# Substitutions in a nanobody designed against a LeuA regulatory domain

The target was the allosteric (dimerisation) domain-containing protein of 2-isopropylmalate synthase, LeuA, from Chitinophagaceae: MKNSYLMHIDEQTTQGIPLEDISFLSSFKANLLEELLEEISVVEVTLSNPGSNEVAALIKVGAQSGEYTGYSVAIRWEAAIAKAFESIRYHIDLIANSPVKENIN

The starting binder was a 124-residue nanobody: QVQLQESGGGLVQAGGSLRLSCAASGRGIGLLDMGWFRQAPGKEREFVAAVTGSGDSTYYADSVKGRFTISRDNAKNTVFLQMNSLKPEDTAVYYCAGGYFDDYSNPEEGMDYWGKGTQVTVSS

Predicted starting complex, target first:
């Protein structure tokens, strides 16, 4: 499946994590957001302190409706990215409709 | 993107064995962390076993260690749960899930995709 957006990974990422793995995970999570956001144009990924017991991920997603930022700290870099994307999803769900809850994935 | 379907559930006597399969369709399961969860009637869904996307690490709930084995075959987009020495307490609906988890004490939080479940019933 082709990505309709540009993926930008900040070169501050650790040298121990292959960029293609970061790109694959980030595109997987970003494609889930296409279920909620129209016309995603750019996804920016920044990792800090990779390879420690704490990894911070900062995610910026540019879409038709605006720019969304997610941030998370986790033990695994994969989880940091995933949780940062989930914070964006949570924010979108709060804006869209607080009485309607998604109960099926 | 990813659709998960469990199979292999059924009725089995205590002490017996059962192998659950979880087939993925759509994008596949490459790099996804995969896990098995279960829910007995009237109880919260609980973690059973997980395997990282790389396949390098596996994790088990204390209640199943030594009896259950999780494995994955990325070429077939399939995850397995081999369940040995089954006990009546293992009776539950078993769910396959995929995502990215950080803490193996709460891997459910990281799971984005869920199957519909398969019933396992262990009779005494």
């Amino acid at each position: 499946m082709k990505n309709s957006y540009l993926m930008h990974i900040d070169e501050q990422t650790t040298q121990g994590i292959p960029l293609e793995d970061i790109s694959f995970l980030s595109s997987f999570k970003a494609n889930l957001l296409e279920e909620l956001l129209e016309e995603i144009s750019v996804v920016e990924v920044t990792l800090s302190n990779p390879g420690s017991n704490e990894v911070a991920a900062l995610i910026k997603v540019g879409a038709q409706s605006g720019e969304y930022t997610g941030y998370s700290v986790a033990i695994r870099w994969e989880a940091a990215i995933a949780k940062a994307f989930e914070s964006i999803r949570y924010h979108i769900d709060l804006i869209a409709n607080s009485p309607v809850k998604e109960n099926i994935n | 993107q990813v659709q998960l379907q469990e199979s292999g559930g059924g009725l089995v006597q205590a002490g017996g064995s059962l192998r659950l399969s979880c087939a993925a369709s759509g994008r596949g399961i490459g790099l996804l962390d995969m896990g098995w969860f279960r829910q007995a009637p009237g109880k919260e869904r609980e973690f059973v076993a997980a395997v990282t996307g790389s396949g390098d690490s596996t994790y088990y709930a204390d209640s199943v260690k030594g009896r259950f084995t999780i494995s994955r075959d990325n070429a077939k987009n399939t995850v397995f749960l081999q369940m040995n020495s089954l006990k009546p307490e293992d009776t539950a609906v078993y769910y396959c899930a995929g995502g990215y988890f950080d803490d193996y004490s709460n891997p459910e939080e990281g799971m984005d995709y869920w199957g519909k479940g398969t019933q396992v019933t262990v009779s005494s």

The site was mostly helical. One target stretch, Asp21 to Leu32, offered hydrophobic side chains such as Phe24 and Phe28, along with Lys29. Another ran from the loop residue Arg76 to Glu86, mixing charges with small alanines.

All structures and effects on binding here were computational predictions, not measurements. Numbering is sequential along each chain, not by an antibody scheme. Each mutant was built on the best design so far, the current lead, and substitutions always refer to the binder.

## 1. Asp33Leu+Phe101His

Asp33 lay in CDR1 and Phe101 in CDR3. Neither had known partners, because the starting binder could not be placed reliably on the target. The pair was predicted to be detrimental to binding. The mutant had no reliable placement either, leaving no contacts to explain why.

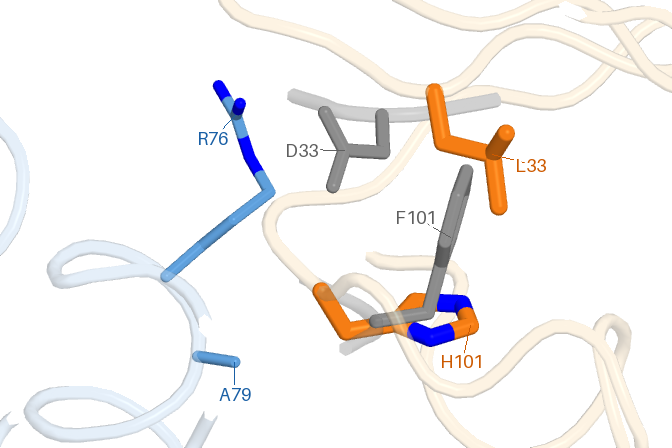
Asp33Leu and Phe101His beside target Arg76 and Ala79, with old side chains gray, new ones orange and target residues blue. Here and below, any dashes link polar atoms that lie close in one sampled model; some don't hold up in repeat predictions, and the text doesn't count them.

## 2. Asp33Tyr+Asp102Pro+Asp112Asn

Three acidic groups, one in CDR1 and two in CDR3, were removed from the still unplaced starting binder. The predicted consequence was weakened binding. The binding mode remained undefined, so no individual substitution could be blamed.

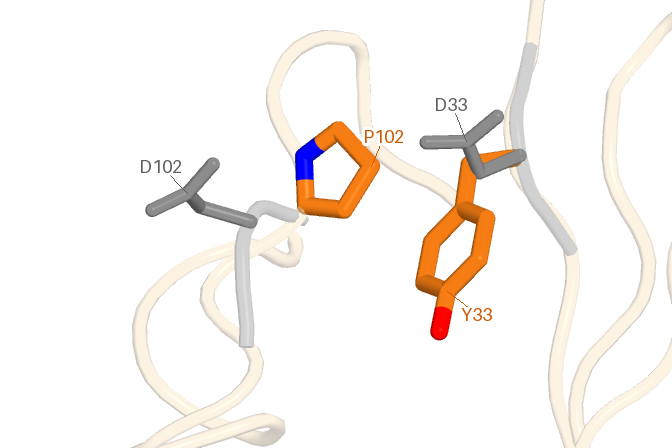
Asp33Tyr and Asp102Pro, with no target residue near enough to draw.

## 3. Thr52Glu+Tyr100Thr+Asp103Asn

Thr52 in CDR2 and Tyr100 and Asp103 in CDR3 likewise had no established contacts. In this mutant, the modelled association was far stronger than in the starting binder, and it became the current lead.

A well-defined complex emerged. Glu52 lay against target Arg76 and formed a salt bridge with it, while Thr100 nestled against target Glu78, Ala79 and Ala82. Asn103 made no consistent contact. Charge pairing and a compact residue beside the helix plausibly helped, though their contributions were not separated.

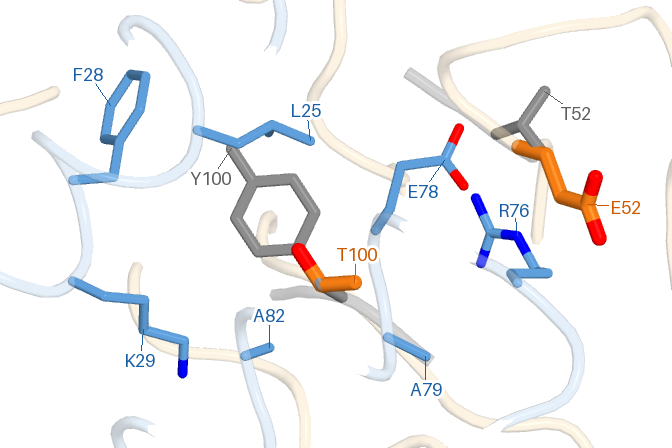
Thr52Glu and Tyr100Thr with target Leu25, Phe28, Lys29, Arg76, Glu78, Ala79 and Ala82.

## 4. Thr100Ser

This substitution removed one methyl group from the CDR3 residue touching target Glu78, Ala79 and Ala82. The prediction was a large regression from the current lead. The binder lost its defined position, suggesting that a hydroxyl alone was insufficient and that some nonpolar bulk was needed here.

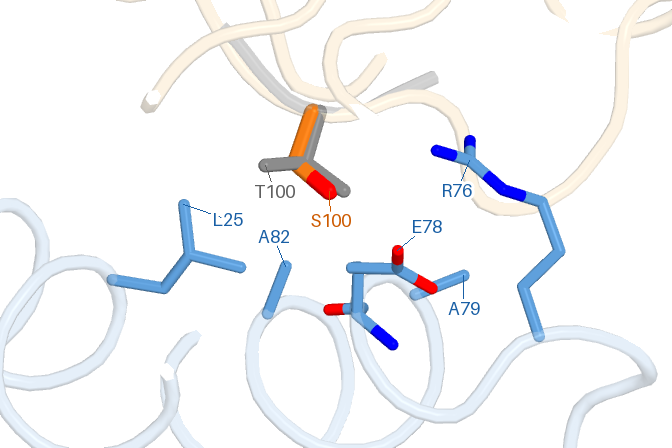
Thr100Ser with target Leu25, Arg76, Glu78, Ala79 and Ala82.

## 5. Leu31Asn+Asp102Trp+Asp112Ile

In CDR1, Leu31 had rested on target Asp21, Phe24 and Leu25. Asp102 had touched target Ala79 and paired with Lys83, while Asp112 had paired with target Lys29 and touched its Leu32. When evaluated, the combination hurt predicted binding badly. No dependable complex remained. Removing a hydrophobic contact and two salt bridges at once offered several possible causes.

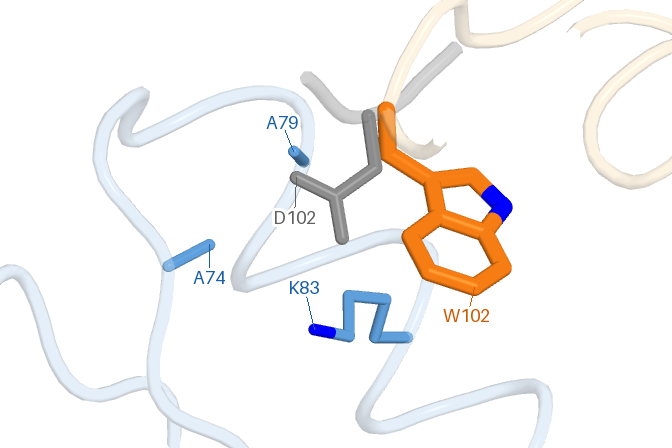
Asp102Trp with target Ala74, Ala79 and Lys83.

## 6. Asp33Gln

Asp33 had formed a salt bridge with target Arg76. If tested, this mutant would be expected to fall far behind the current lead. The model could no longer place it with confidence. Glutamine can form hydrogen bonds, but it is neutral and longer, and probably could not replace that ion pair.

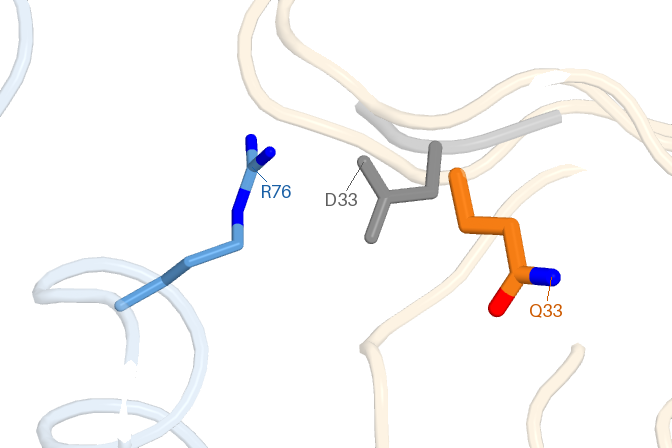
Asp33Gln with target Arg76.

## 7. Leu31Gly

Glycine removed the CDR1 side chain covering target Asp21, Phe24 and Leu25. Applied alone, it was predicted to be highly detrimental to binding. The docking became uncertain, probably because a hydrophobic contact vanished and the loop gained flexibility.

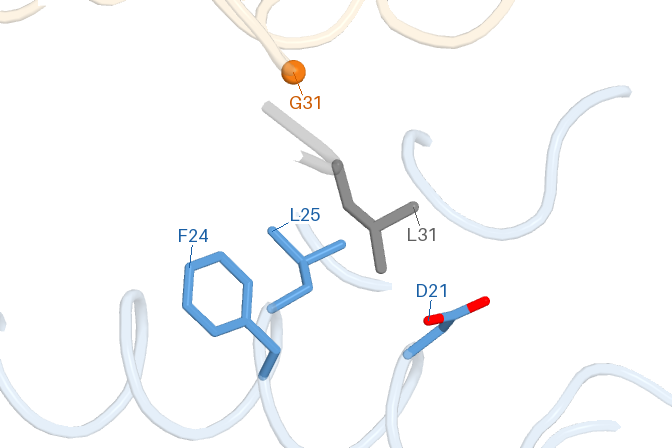
Leu31Gly with target Asp21, Phe24 and Leu25.

## 8. Leu32Met+Asp33Glu+Asn103Ile

Binder Leu32 had leaned on target Phe28, Asp33 had paired with target Arg76, and Asn103 had no stable partner. The computed consequence was greatly weakened binding, with no convincing complex. Glutamate kept the charge at position 33, hinting that reach also mattered, but either accompanying substitution could have been responsible.

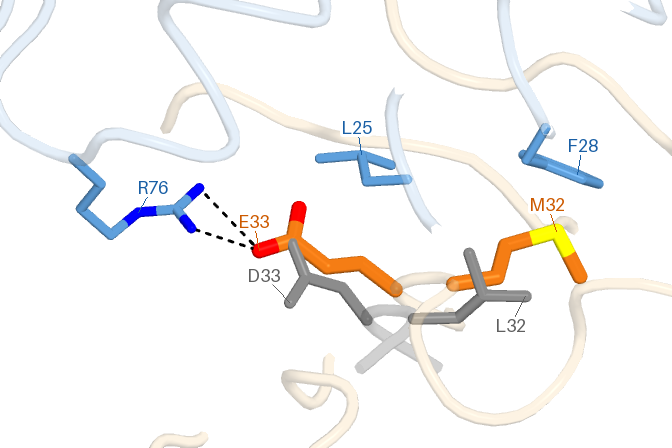
Leu32Met and Asp33Glu with target Leu25, Phe28 and Arg76.

## 9. Gly28Asp

Gly28 in CDR1 had only grazed target Phe24 and Phe28. The mutant was predicted to bind about as strongly as the current lead and was not kept. Aspartate grazed the same two rings, apparently too peripheral for its charge to matter.

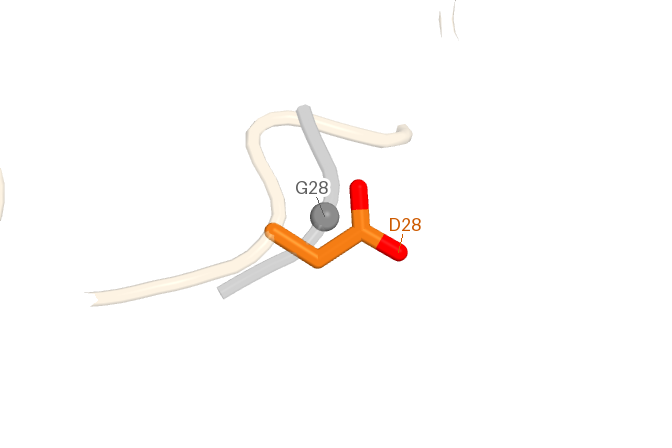
Gly28Asp, with no target residue within drawing range.

## 10. Thr100Phe

An aromatic ring replaced the threonine lying against target Glu78, Ala79 and Ala82. The prediction showed essentially no change from the current lead, so threonine stayed. Phenylalanine kept the contact with target Ala82 but exchanged the others for Leu25 and Phe28. The new hydrophobic contacts seemingly offset those lost, so the position was not restricted to small residues.

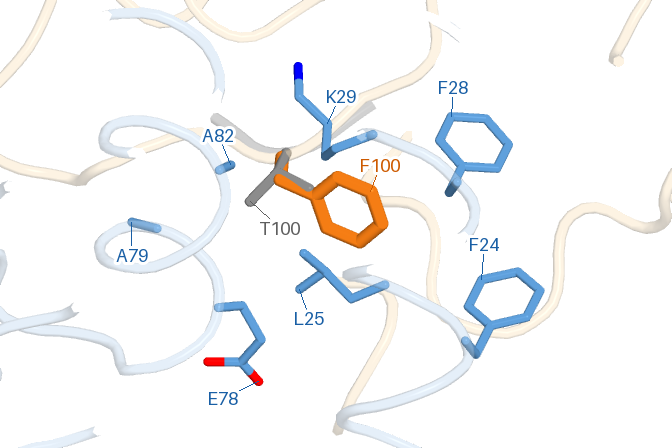
Thr100Phe with target Phe24, Leu25, Phe28, Lys29, Glu78, Ala79 and Ala82.

## 11. Gly28Phe+Asp33Ser+Asp112Leu

Gly28 had sat at the interface edge, Asp33 had paired with target Arg76, and Asp112 had met target Lys29 and Leu32. Evaluated together, these substitutions severely hurt predicted binding. No settled arrangement survived. Losing two salt bridges was a likely cause, although the added ring might also have interfered.

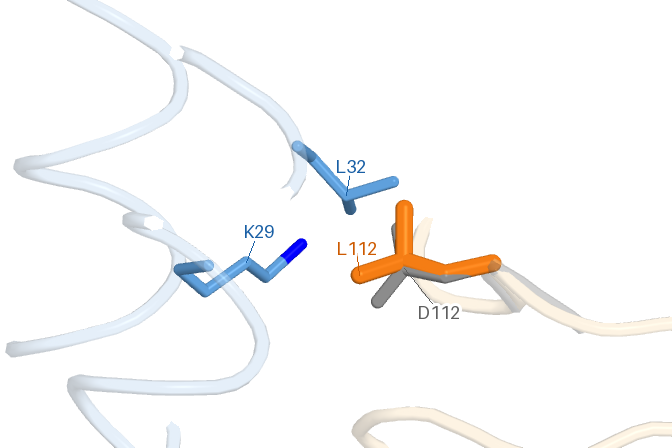
Asp112Leu with target Lys29 and Leu32.

## 12. Phe101Ile

Phe101 in CDR3 had hydrogen-bonded to target Arg76 through its backbone. This mutant would be expected to come out far ahead in a binding test, and it became the current lead.

Ile101 retained the backbone bond, and neighbouring Thr100 gained a hydrogen bond to target Lys29. The benefit therefore looked indirect: a beta-branched residue restricts the backbone and may have settled CDR3 into a better shape.

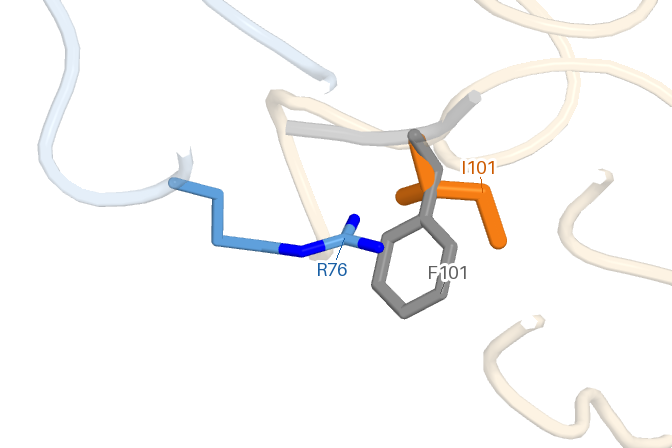
Phe101Ile with target Arg76.

## 13. Leu31Gln+Gly99Tyr+Tyr113Arg

Leu31 had contacted target Asp21 and Phe24. In CDR3, Gly99 had brushed target Lys29, and Tyr113 had covered target Phe28 and Leu32. The set was predicted to be very detrimental to binding, and the model found no reliable fit. Polar replacements probably suited the hydrophobic surface poorly, while Tyr99 may have crowded the loop.

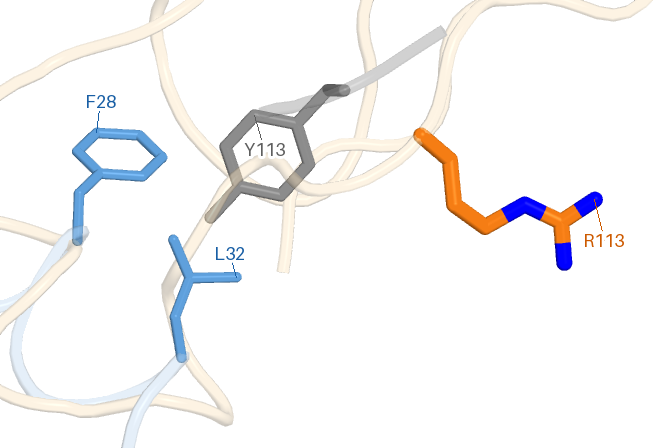
Tyr113Arg with target Phe28 and Leu32.

## 14. Arg27His+Gly28Val

In CDR1, Arg27 had hydrogen-bonded to target Ser27 and the backbone of Phe24, and lain against target Phe28. Gly28 had scarcely reached the target. The modelled consequence was much weaker binding.

Val28 gained contact with target Phe28, but His27 held no steady partner, and framework Gln1 lost its contacts with target Phe28 and Asn31. Histidine probably lacked arginine's reach, though valine might also have disturbed this corner.

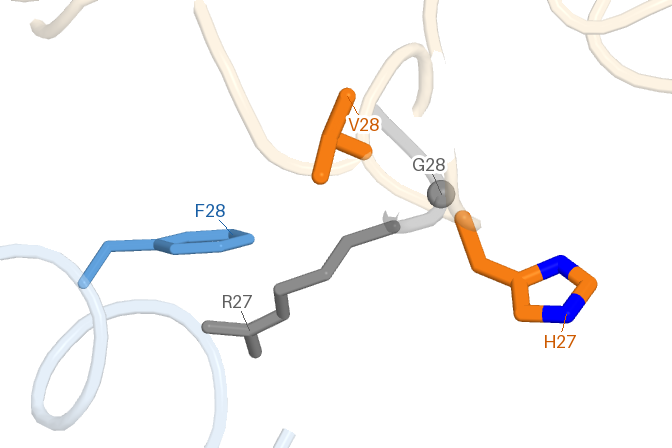
Arg27His and Gly28Val with target Phe28.

## 15. Thr100Phe+Asp102His

Thr100 had hydrogen-bonded to target Lys29 and touched Glu78, Ala79 and Ala82. Asp102 had rested on target Ala79 and Lys83, by then without a salt bridge. In this mutant, the predicted association was far weaker than in the current lead.

Phe100 met target Leu25, Phe28, Lys29 and Ala82, while His102 kept aspartate's neighbours. Phenylalanine had been tolerated in mutant 10, but here it cost the newer hydrogen bond. That loss, the histidine or both could explain the decline.

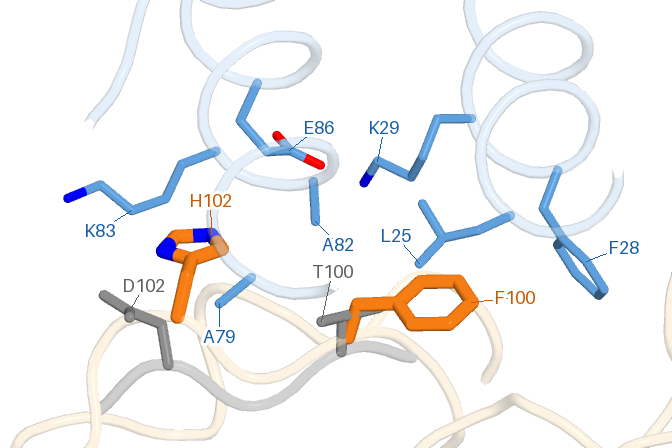
Thr100Phe and Asp102His with target Leu25, Phe28, Lys29, Ala79, Ala82, Lys83 and Glu86.

## 16. Leu32Tyr+Thr100Ile+Tyr113Phe

Binder Leu32 and Tyr113 had both pressed on target Phe28, Tyr113 also on target Leu32, and Thr100 had bonded to target Lys29 beside the Glu78–Ala82 stretch. The prediction was a steep regression from the current lead, without a trustworthy complex. Isoleucine lacks threonine's hydroxyl, and Tyr32 may have been too bulky, but no cause was isolated.

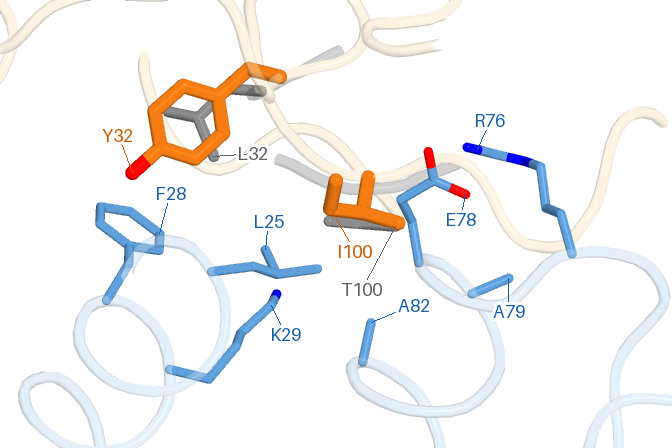
Leu32Tyr and Thr100Ile with target Leu25, Phe28, Lys29, Arg76, Glu78, Ala79 and Ala82.

## 17. Ser54Asn+Asp102Leu

Ser54 in CDR2 had hydrogen-bonded to target Glu78, and Asp102 had touched target Ala79 and Lys83. On evaluation, the pair helped predicted binding, and this mutant became the current lead.

Asn54 preserved the bond to target Glu78, while Leu102 lay against target Ala82 and Lys83. Leucine plausibly suited the alanine methyl and lysine's hydrocarbon stem, although the gain could have come from either substitution.

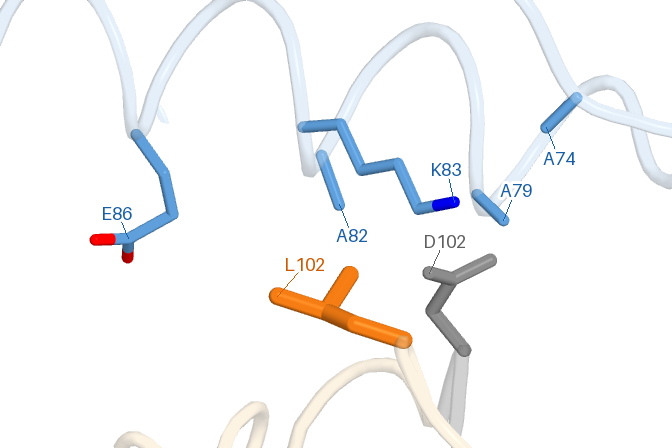
Asp102Leu with target Ala74, Ala79, Ala82, Lys83 and Glu86.

## 18. Asp33Thr

Asp33 had kept its salt bridge to target Arg76. If tested, the threonine mutant would be expected to trail the current lead by a wide margin. Its placement became unreliable. Since both a long and a short neutral residue had fared poorly as single substitutions, the carboxylate itself probably mattered.

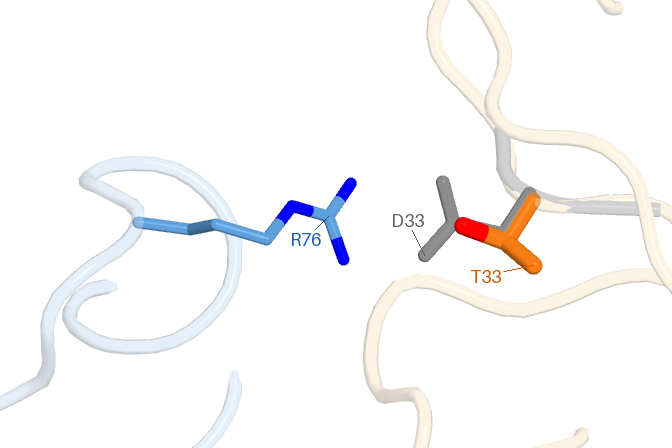
Asp33Thr with target Arg76.

## 19. Leu31Ile+Leu32Ile+Tyr113Asp

Leu31 had touched target Asp21 and Phe24, binder Leu32 had touched target Phe28, and Tyr113 had spanned target Phe28 and Leu32. These substitutions were predicted to be detrimental to binding.

The complex persisted, with Ile31 against target Asp21, Leu25 and Trp77, and Ile32 against target Phe24 and Phe28. Asp113 only skimmed target Phe28. Asp112 gained contact with that residue, while Gln1 lost its hydrogen bond to that residue's backbone. The isoleucines apparently maintained hydrophobic coverage, making the missing tyrosine ring a plausible, unproven cause.

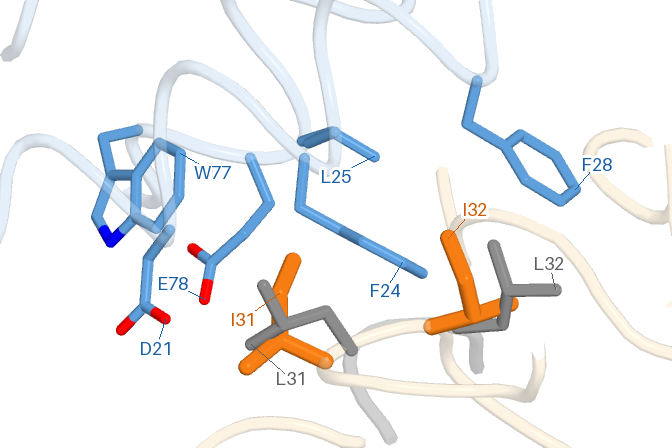
Leu31Ile and Leu32Ile with target Asp21, Phe24, Leu25, Phe28, Trp77 and Glu78.

## The final design

Mutant 17 was the best overall, with a confidently modelled interface and far better predicted binding than the start. It carried Thr52Glu+Ser54Asn+Tyr100Thr+Phe101Ile+Asp102Leu+Asp103Asn.

Its sequence was: QVQLQESGGGLVQAGGSLRLSCAASGRGIGLLDMGWFRQAPGKEREFVAAVEGNGDSTYYADSVKGRFTISRDNAKNTVFLQMNSLKPEDTAVYYCAGGTILNYSNPEEGMDYWGKGTQVTVSS

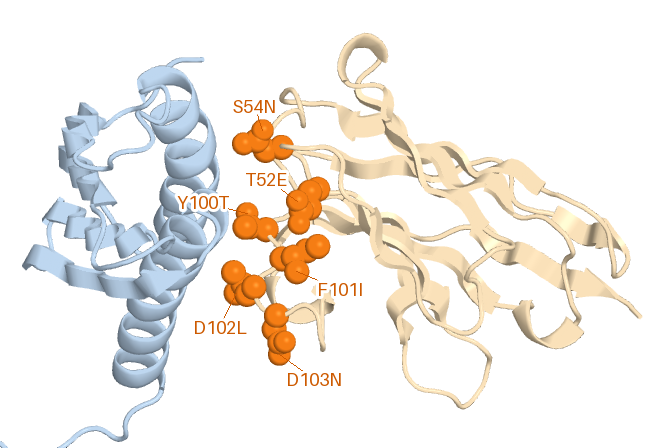
The final complex, with the target pale blue, the binder pale orange and side chains differing from the start as orange spheres.

## What this target wants from a binder

The predictions favored acidic partners for the target's basic residues. Binder Asp33 and Glu52 both paired with target Arg76, which also hydrogen-bonded to binder Tyr104. Binder Asp112 paired with target Lys29, despite sitting near the like charge of target Glu86. The evidence was strongest for Asp33, as Asp112 was only changed in combinations.

They also favored hydrophobic cover over target Phe24, Phe28 and Leu32, supplied by binder Val2, Leu31, Leu32 and Tyr113. Binder Gln1 and the long Arg27 added hydrogen bonds along that helix.

In CDR3, the preferred residues were Thr100, offering both a methyl and a hydroxyl, beta-branched Ile101 and, less certainly, aliphatic Leu102 against target Ala82 and Lys83. In CDR2, a hydrogen-bond donor at position 54 suited target Glu78.

The predictions argued most directly against neutralizing Asp33, stripping the side chain from Leu31 or trimming Thr100 to serine. Combinations that shortened Arg27 or put a charge at position 113 were also disfavored.